# Mutating a minibinder against toxin ParE1/3/4

The target is toxin ParE1/3/4 from Pseudomonadota.

Target sequence: MKPVITRRLADTDIETAFSYYMHEAGGAVASDFVEAVDALFSHIEQYPDAGSNHYGEQLDIPGLQHRLLTRFPYVVFYIEQPAYMDVLRVLHQQMDIPAQLQANI

Starting binder: QKEVKESKKSIEKIIKRFERRVKQMMRVIKELEDEGDEIQALDVFPHFLHSFFLSFLMIEQLLPDMKKQKKKKKKKKKKKKKKKKKKKKK

Predicted complex (target, then binder):
Amino acid sequence: MKPVITRRLADTDIETAFSYYMHEAGGAVASDFVEAVDALFSHIEQYPDAGSNHYGEQLDIPGLQHRLLTRFPYVVFYIEQPAYMDVLRVLHQQMDIPAQLQANI
Amino acid sequence: QKEVKESKKSIEKIIKRFERRVKQMMRVIKELEDEGDEIQALDVFPHFLHSFFLSFLMIEQLLPDMKKQKKKKKKKKKKKKKKKKKKKKK
Repeated sequence: MKPVITRRLADTDIETAFSYYMHEAGGAVASDFVEAVDALFSHIEQYPDAGSNHYGEQLDIPGLQHRLLTRFPYVVFYIEQPAYMDVLRVLHQQMDIPAQLQANI
Repeated sequence: QKEVKESKKSIEKIIKRFERRVKQMMRVIKELEDEGDEIQALDVFPHFLHSFFLSFLMIEQLLPDMKKQKKKKKKKKKKKKKKKKKKKKK
């Protein structure tokens, strides 16, 4: 199984979302978000081809896949690499996804 | 008491993620060493260090909830001490 590695922006995305939930809902919800992210990363490691490639085709980003978090309105974007699963971003589903992906890839 | 217990639970979730990330790092390093790509193992390490740093920052955000409880207790104790001191002066 290829382990998940998060890019710097993806880690920042996670921390930013965590801080948002800390402020708006408290530590229990914020930590549930991190737990949900970790659970999805585990599923990505087990099923590396299970993601949707819709944005990858639309944006001409070869190999780009995405999957939704359970319970939280966030989307995880990743590409399979030779030795690891490369998590690029963790974005709120209401963000301008094309703009966010094109600005920093 | 309940708020402190919930904050500890939340911190434990972040620590569990951190432990999982350490195991993932060790597995990646081993796989790259087995393939003879020791230089690529060094390139992967900074990604994990950044992830570890952000885990630390998340824990720091949870600590103010515990510090808020200590600060409330300290403020309540200070207010009680001030009230007692004022009563003695009169």

All structures and binding outcomes here are computed predictions, not measurements.

## I to L at position 14, H to F at position 47

These binder mutations are predicted to be harmless but bring no gain, so the starting design stays. On helix 1, L14 keeps target V34 and adds target F18. On helix 2, F47 rests against target I5, as histidine did. Binder R20 loses target S42 and E45, possibly offsetting the added packing.

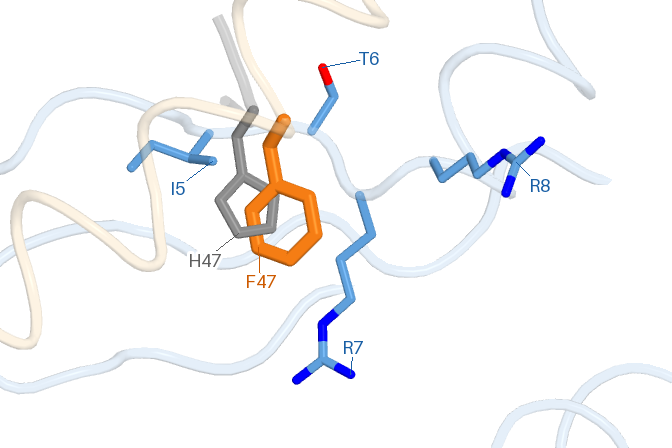
H to F at position 47 (old side chain gray, new orange), with target I5, T6, R7 and R8 in blue. Dashes in these pictures mark polar contacts in a single prediction; a bond that most other predictions lack is treated as absent in the text.

## Q to H at position 61, L to I at position 62

This variant is predicted to impair binding and is dropped. Binder Q61 originally hydrogen-bonds to target E15 and S19, while L62 sits against target F18, M22 and G27. The variant cannot be placed reliably, so its contacts offer no explanation.

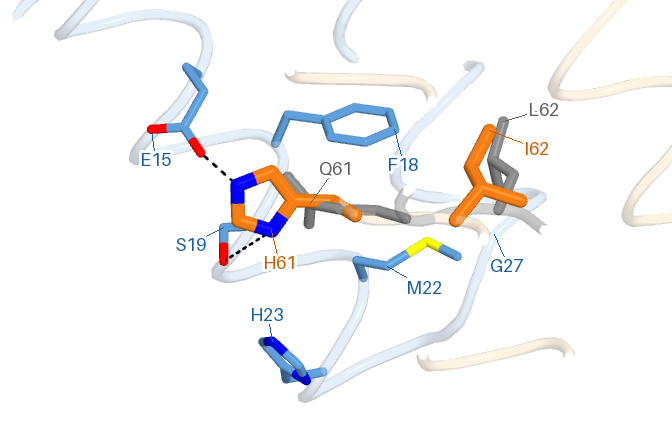
Q to H at position 61 and L to I at position 62, near target E15, F18, S19 and M22.

## M to H at position 25, P to D at position 46

Predicted to stabilize the complex, this pair enters the best design so far. Neither old residue touches the target consistently, whereas H25 meets target I5 and D46 forms a salt bridge with target R8. Removing proline may also steady helix 2, although the mutations' contributions cannot be separated.

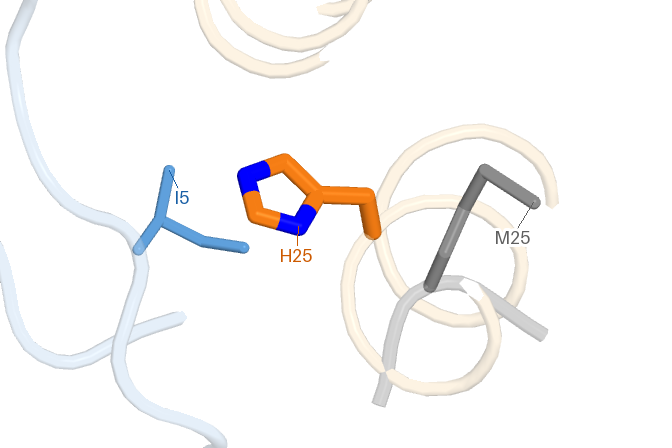
M to H at position 25, beside target I5.

## H to R at position 47, H to F at position 50

Binding is predicted to improve greatly, and both mutations are kept. Binder H47 lies against target I5 and R7. Arginine gives up the former but gains a salt bridge with target D86, which may outweigh repulsion from target R7. F50 keeps histidine's contact with target R8 and extends to target D11. Either mutation could drive the gain.

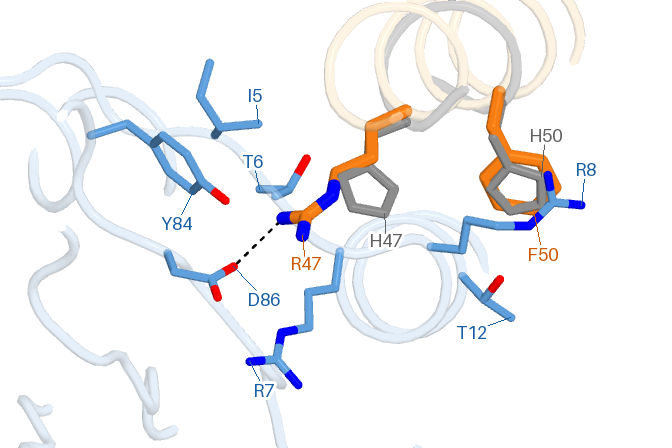
H to R at position 47 and H to F at position 50, near target R7, R8 and D86.

## M to L at position 58, Q to L at position 61

Together, the leucines are predicted to be harmful, and neither is kept. L58 covers target E15 and F18 as methionine did. L61 stays against target F18 and S19 but cannot make glutamine's hydrogen bonds, a plausible source of the loss.

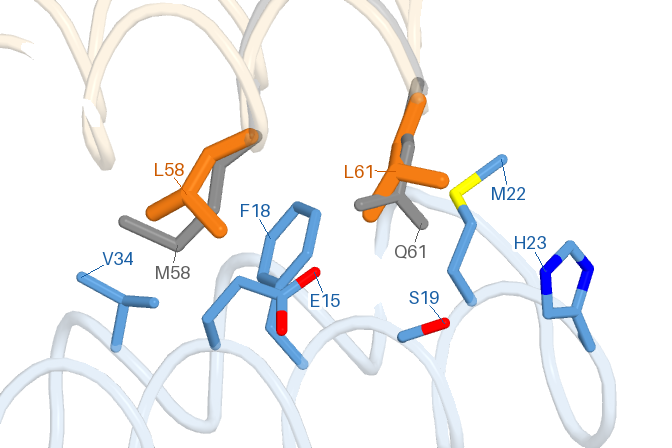
M to L at position 58 and Q to L at position 61, near target E15, F18 and S19.

## R to K at position 20, M to W at position 58

This combination is predicted to destabilize the complex and is set aside. Binder R20 bridges target D38 and E45, while the shorter lysine loses the latter and hydrogen-bonds to target S42. W58 adds target I14 and V34, but binder Q61 loses target S19 and M22, perhaps displaced by the bulky ring.

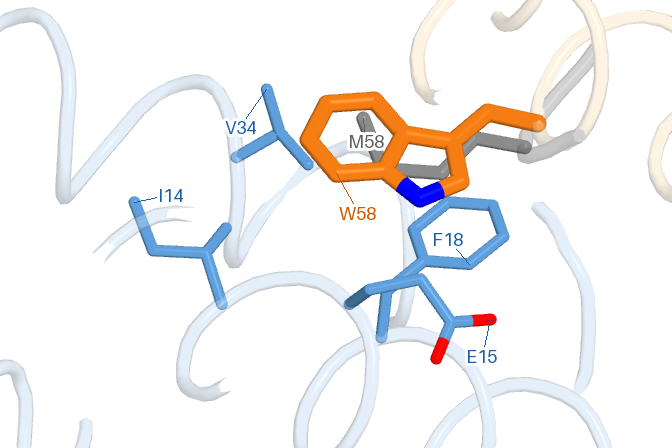
M to W at position 58, with target I14, E15, F18 and V34.

## I to Y at position 14, L to E at position 62

The variant is predicted to be severely damaging and is discarded. Y14 adds target F18, but E62 trades leucine's packing against target F18, M22 and G27 for a hydrogen bond to target H23. A carboxylate probably suits that nonpolar patch poorly, and tyrosine's bulk may also contribute.

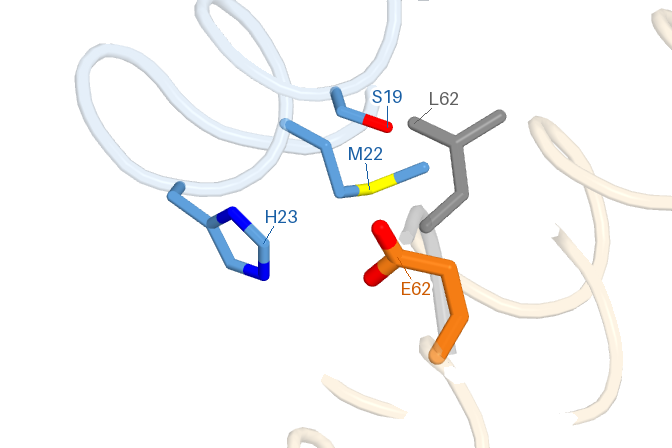
L to E at position 62, with the old binder overlaid on the new pose, near target S19, M22 and H23.

## R to W at position 17, F to V at position 50

These mutations are predicted to be advantageous and join the best design so far. Where R17 touches target V34 and D38, W17 also reaches target I14, V37 and F41, a hydrophobic surface suited to a broad indole ring. V50 keeps target R8 but loses target D11. Tryptophan seems the likelier contributor, though it is not tested alone.

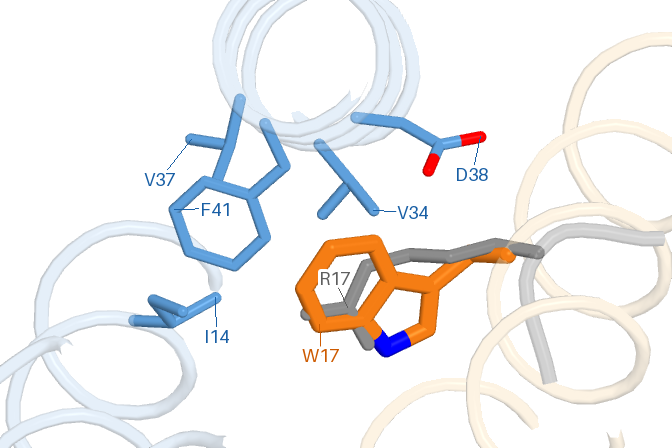
R to W at position 17, with target I14, V34, V37, D38 and F41.

## I to F at position 14, L to I at position 54

Here binding is predicted to be sharply impaired, so neither mutation stays. Binder I14 sits against target F18, S31 and V34. Phenylalanine leaves the serine and reaches target I14 and E15, while binder K13 loses its salt bridge with target D32, suggesting that helix 1 shifts. I54 retains leucine's contacts with target D11 and E15.

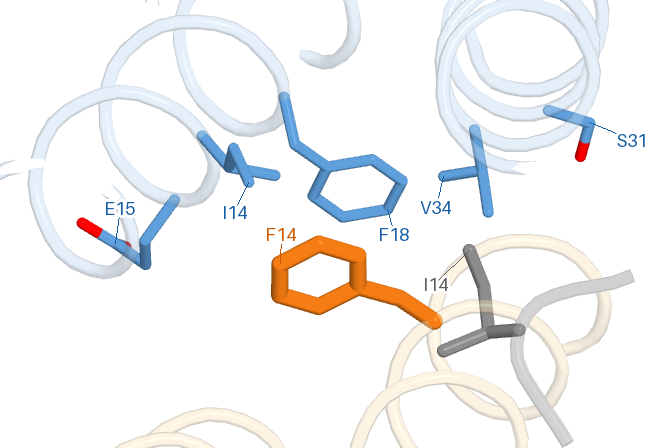
I to F at position 14, among target I14, E15, F18, S31 and V34.

## R to Y at position 21, R to Q at position 27

Replacing these arginines is predicted to destabilize the complex substantially, and the variant is dropped. Y21 leans on target T6 but lacks arginine's hydrogen bond to the backbone of target V4, which may anchor that strand. Position 27 only grazes the target with either residue.

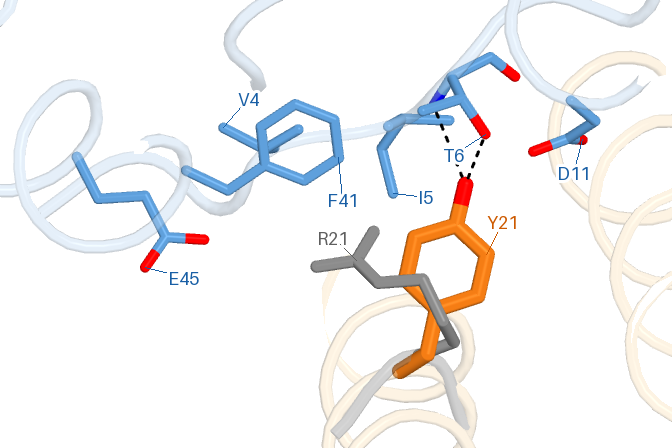
R to Y at position 21, near target V4, I5 and T6.

## I to F at position 14, M to Q at position 26

This pair is predicted to be very harmful and is not kept. Position 26 has no persistent target contact before or after. F14 again leaves target S31, and binder K13 again loses target D32. The same result with a different partner mutation points toward phenylalanine as the problem.

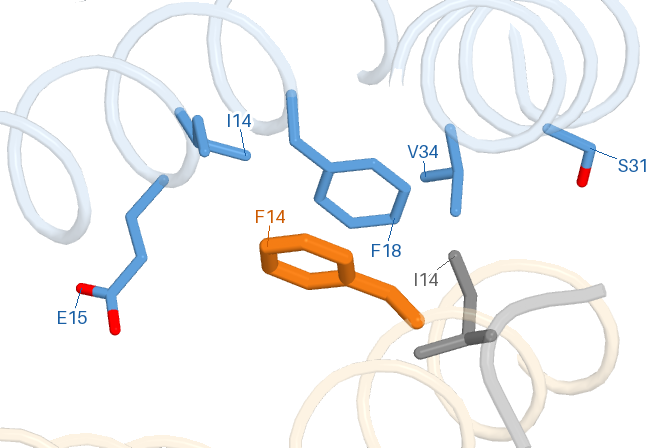
I to F at position 14, with target I14, E15, F18, S31 and V34.

## S to Y at position 10, M to F at position 58

The two aromatics are predicted to impair binding and are left behind. Y10 exchanges serine's hydrogen bonds to target G27 and S31 for packing in the same area. F58 adds target I14, but binder W17 loses that residue, suggesting competition for space.

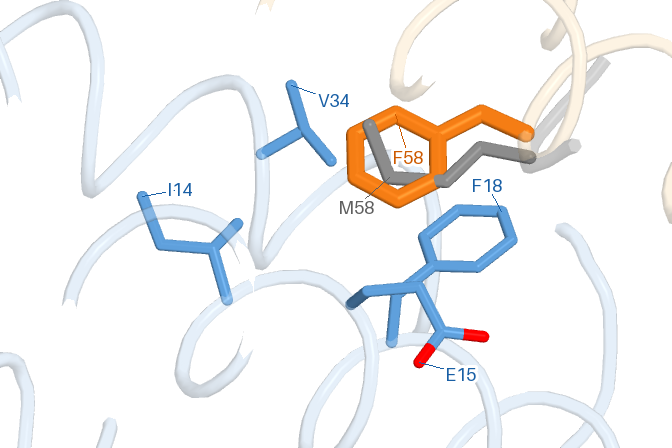
M to F at position 58, with target I14, E15, F18 and V34.

## Q to K at position 24, L to I at position 54

Predicted to be tolerated without benefit, these mutations leave the best design so far unchanged. K24 keeps target P3 and replaces a hydrogen bond to target E45 with a salt bridge, while nearby binder R20 loses contacts. I54 again preserves leucine's partners, further implicating F14 in their earlier pairing.

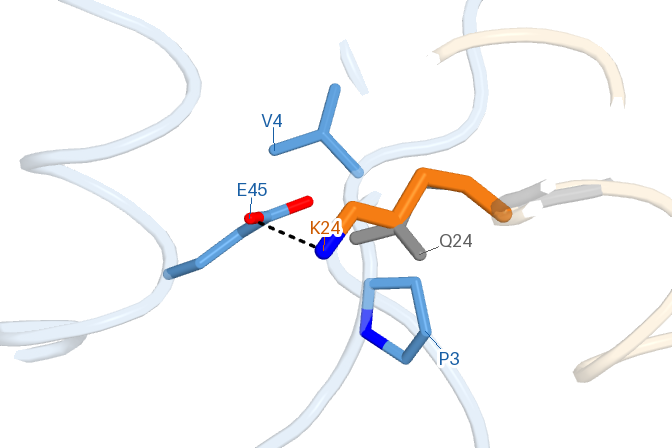
Q to K at position 24, near target P3, V4 and E45.

## S to Y at position 10, S to L at position 51

The predicted effect is neutral, and both serines stay. Y10 again trades hydrogen bonds for packing, and L51 makes a similar exchange at target D11. Tolerance of Y10 here makes F58 the likelier liability in the earlier aromatic pair.

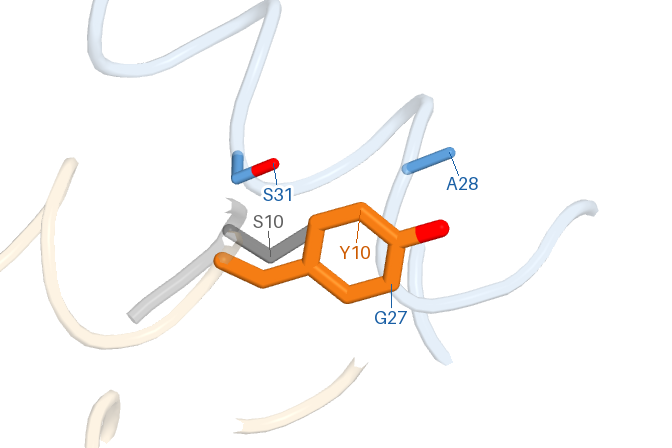
S to Y at position 10, beside target G27, A28 and S31.

## K to A at position 13, L to K at position 57

This variant is predicted to be harmless, though it is not adopted. A13 still touches target E35 but loses lysine's salt bridges to target D32 and E35. K57 settles against target E15, which leucine only brushes. Either those bridges matter little or the new contact compensates.

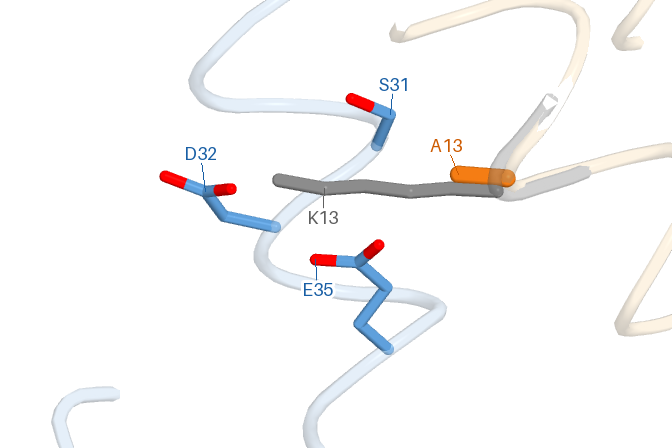
K to A at position 13, near target S31, D32 and E35.

## I to K at position 14, L to I at position 57

These mutations are predicted to be highly damaging and are discarded. K14 gains a salt bridge with target E15 but leaves target S31 and V34, while I57 loses an already marginal contact. A long, charged side chain probably fits poorly in isoleucine's largely nonpolar site.

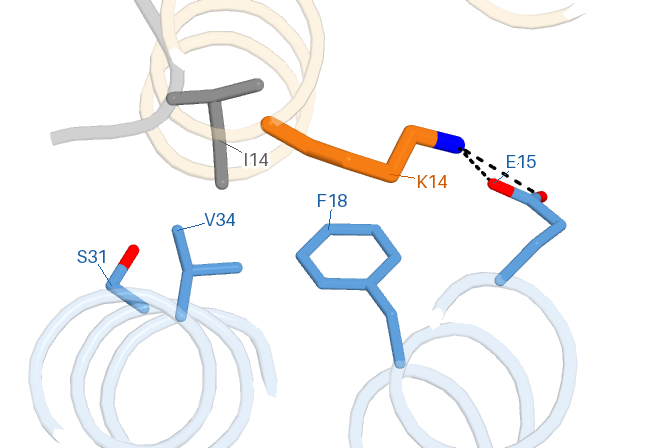
I to K at position 14, among target E15, F18, S31 and V34.

## I to V at position 14, D to V at position 65

The valines are predicted to be tolerated, with no gain to carry forward. V14 only skims target F18 and S31, and V65 brushes target M22, where aspartate has no steady contact. Position 14 apparently accepts a smaller side chain more readily than a larger one.

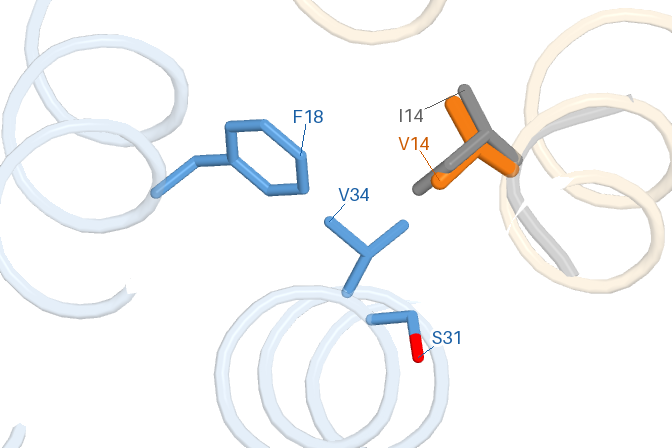
I to V at position 14, with target F18, S31 and V34.

## The final design and what the target wants

The best design overall carries M to H at position 25, P to D at position 46, H to R at position 47, R to W at position 17, and H to V, by way of F, at position 50. It is predicted to bind far better than the start.

Final binder: QKEVKESKKSIEKIIKWFERRVKQHMRVIKELEDEGDEIQALDVFDRFLVSFFLSFLMIEQLLPDMKKQKKKKKKKKKKKKKKKKKKKKK

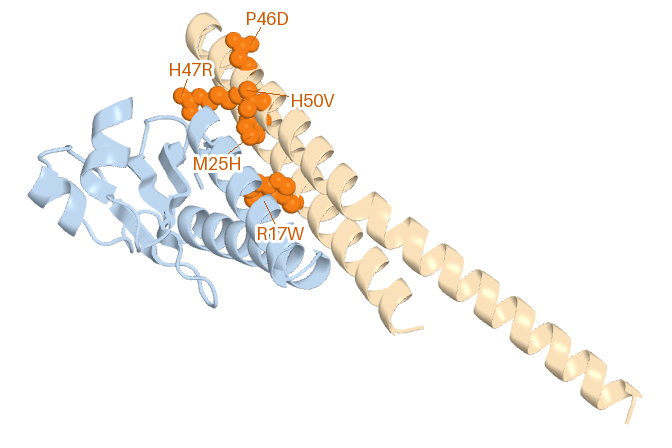
The final complex, with the target pale blue, the binder pale orange and mutated side chains as orange spheres.

The predictions favor a hydrophobic binder center. That means tryptophan at 17 against target I14, V34, V37 and F41, a compact aliphatic residue at 14, and flexible M58 with nonpolar L62 around target F18. Binder H25, V28 and V44 cover target I5.

Around that center, they favor matched polar groups: R20 with target D38 and E45, R21 with the target V4 backbone, D46 with target R8, R47 with target D86, and Q61 with target E15 and S19. Binder positions 10, 13, 24 and 51 appear more permissive.

The models argue against aromatics or lysine at binder position 14, large rings at 58, a negative charge at 62, and losing the hydrogen bonds at 21 or 61. Because the mutations come in pairs, these preferences remain inferences.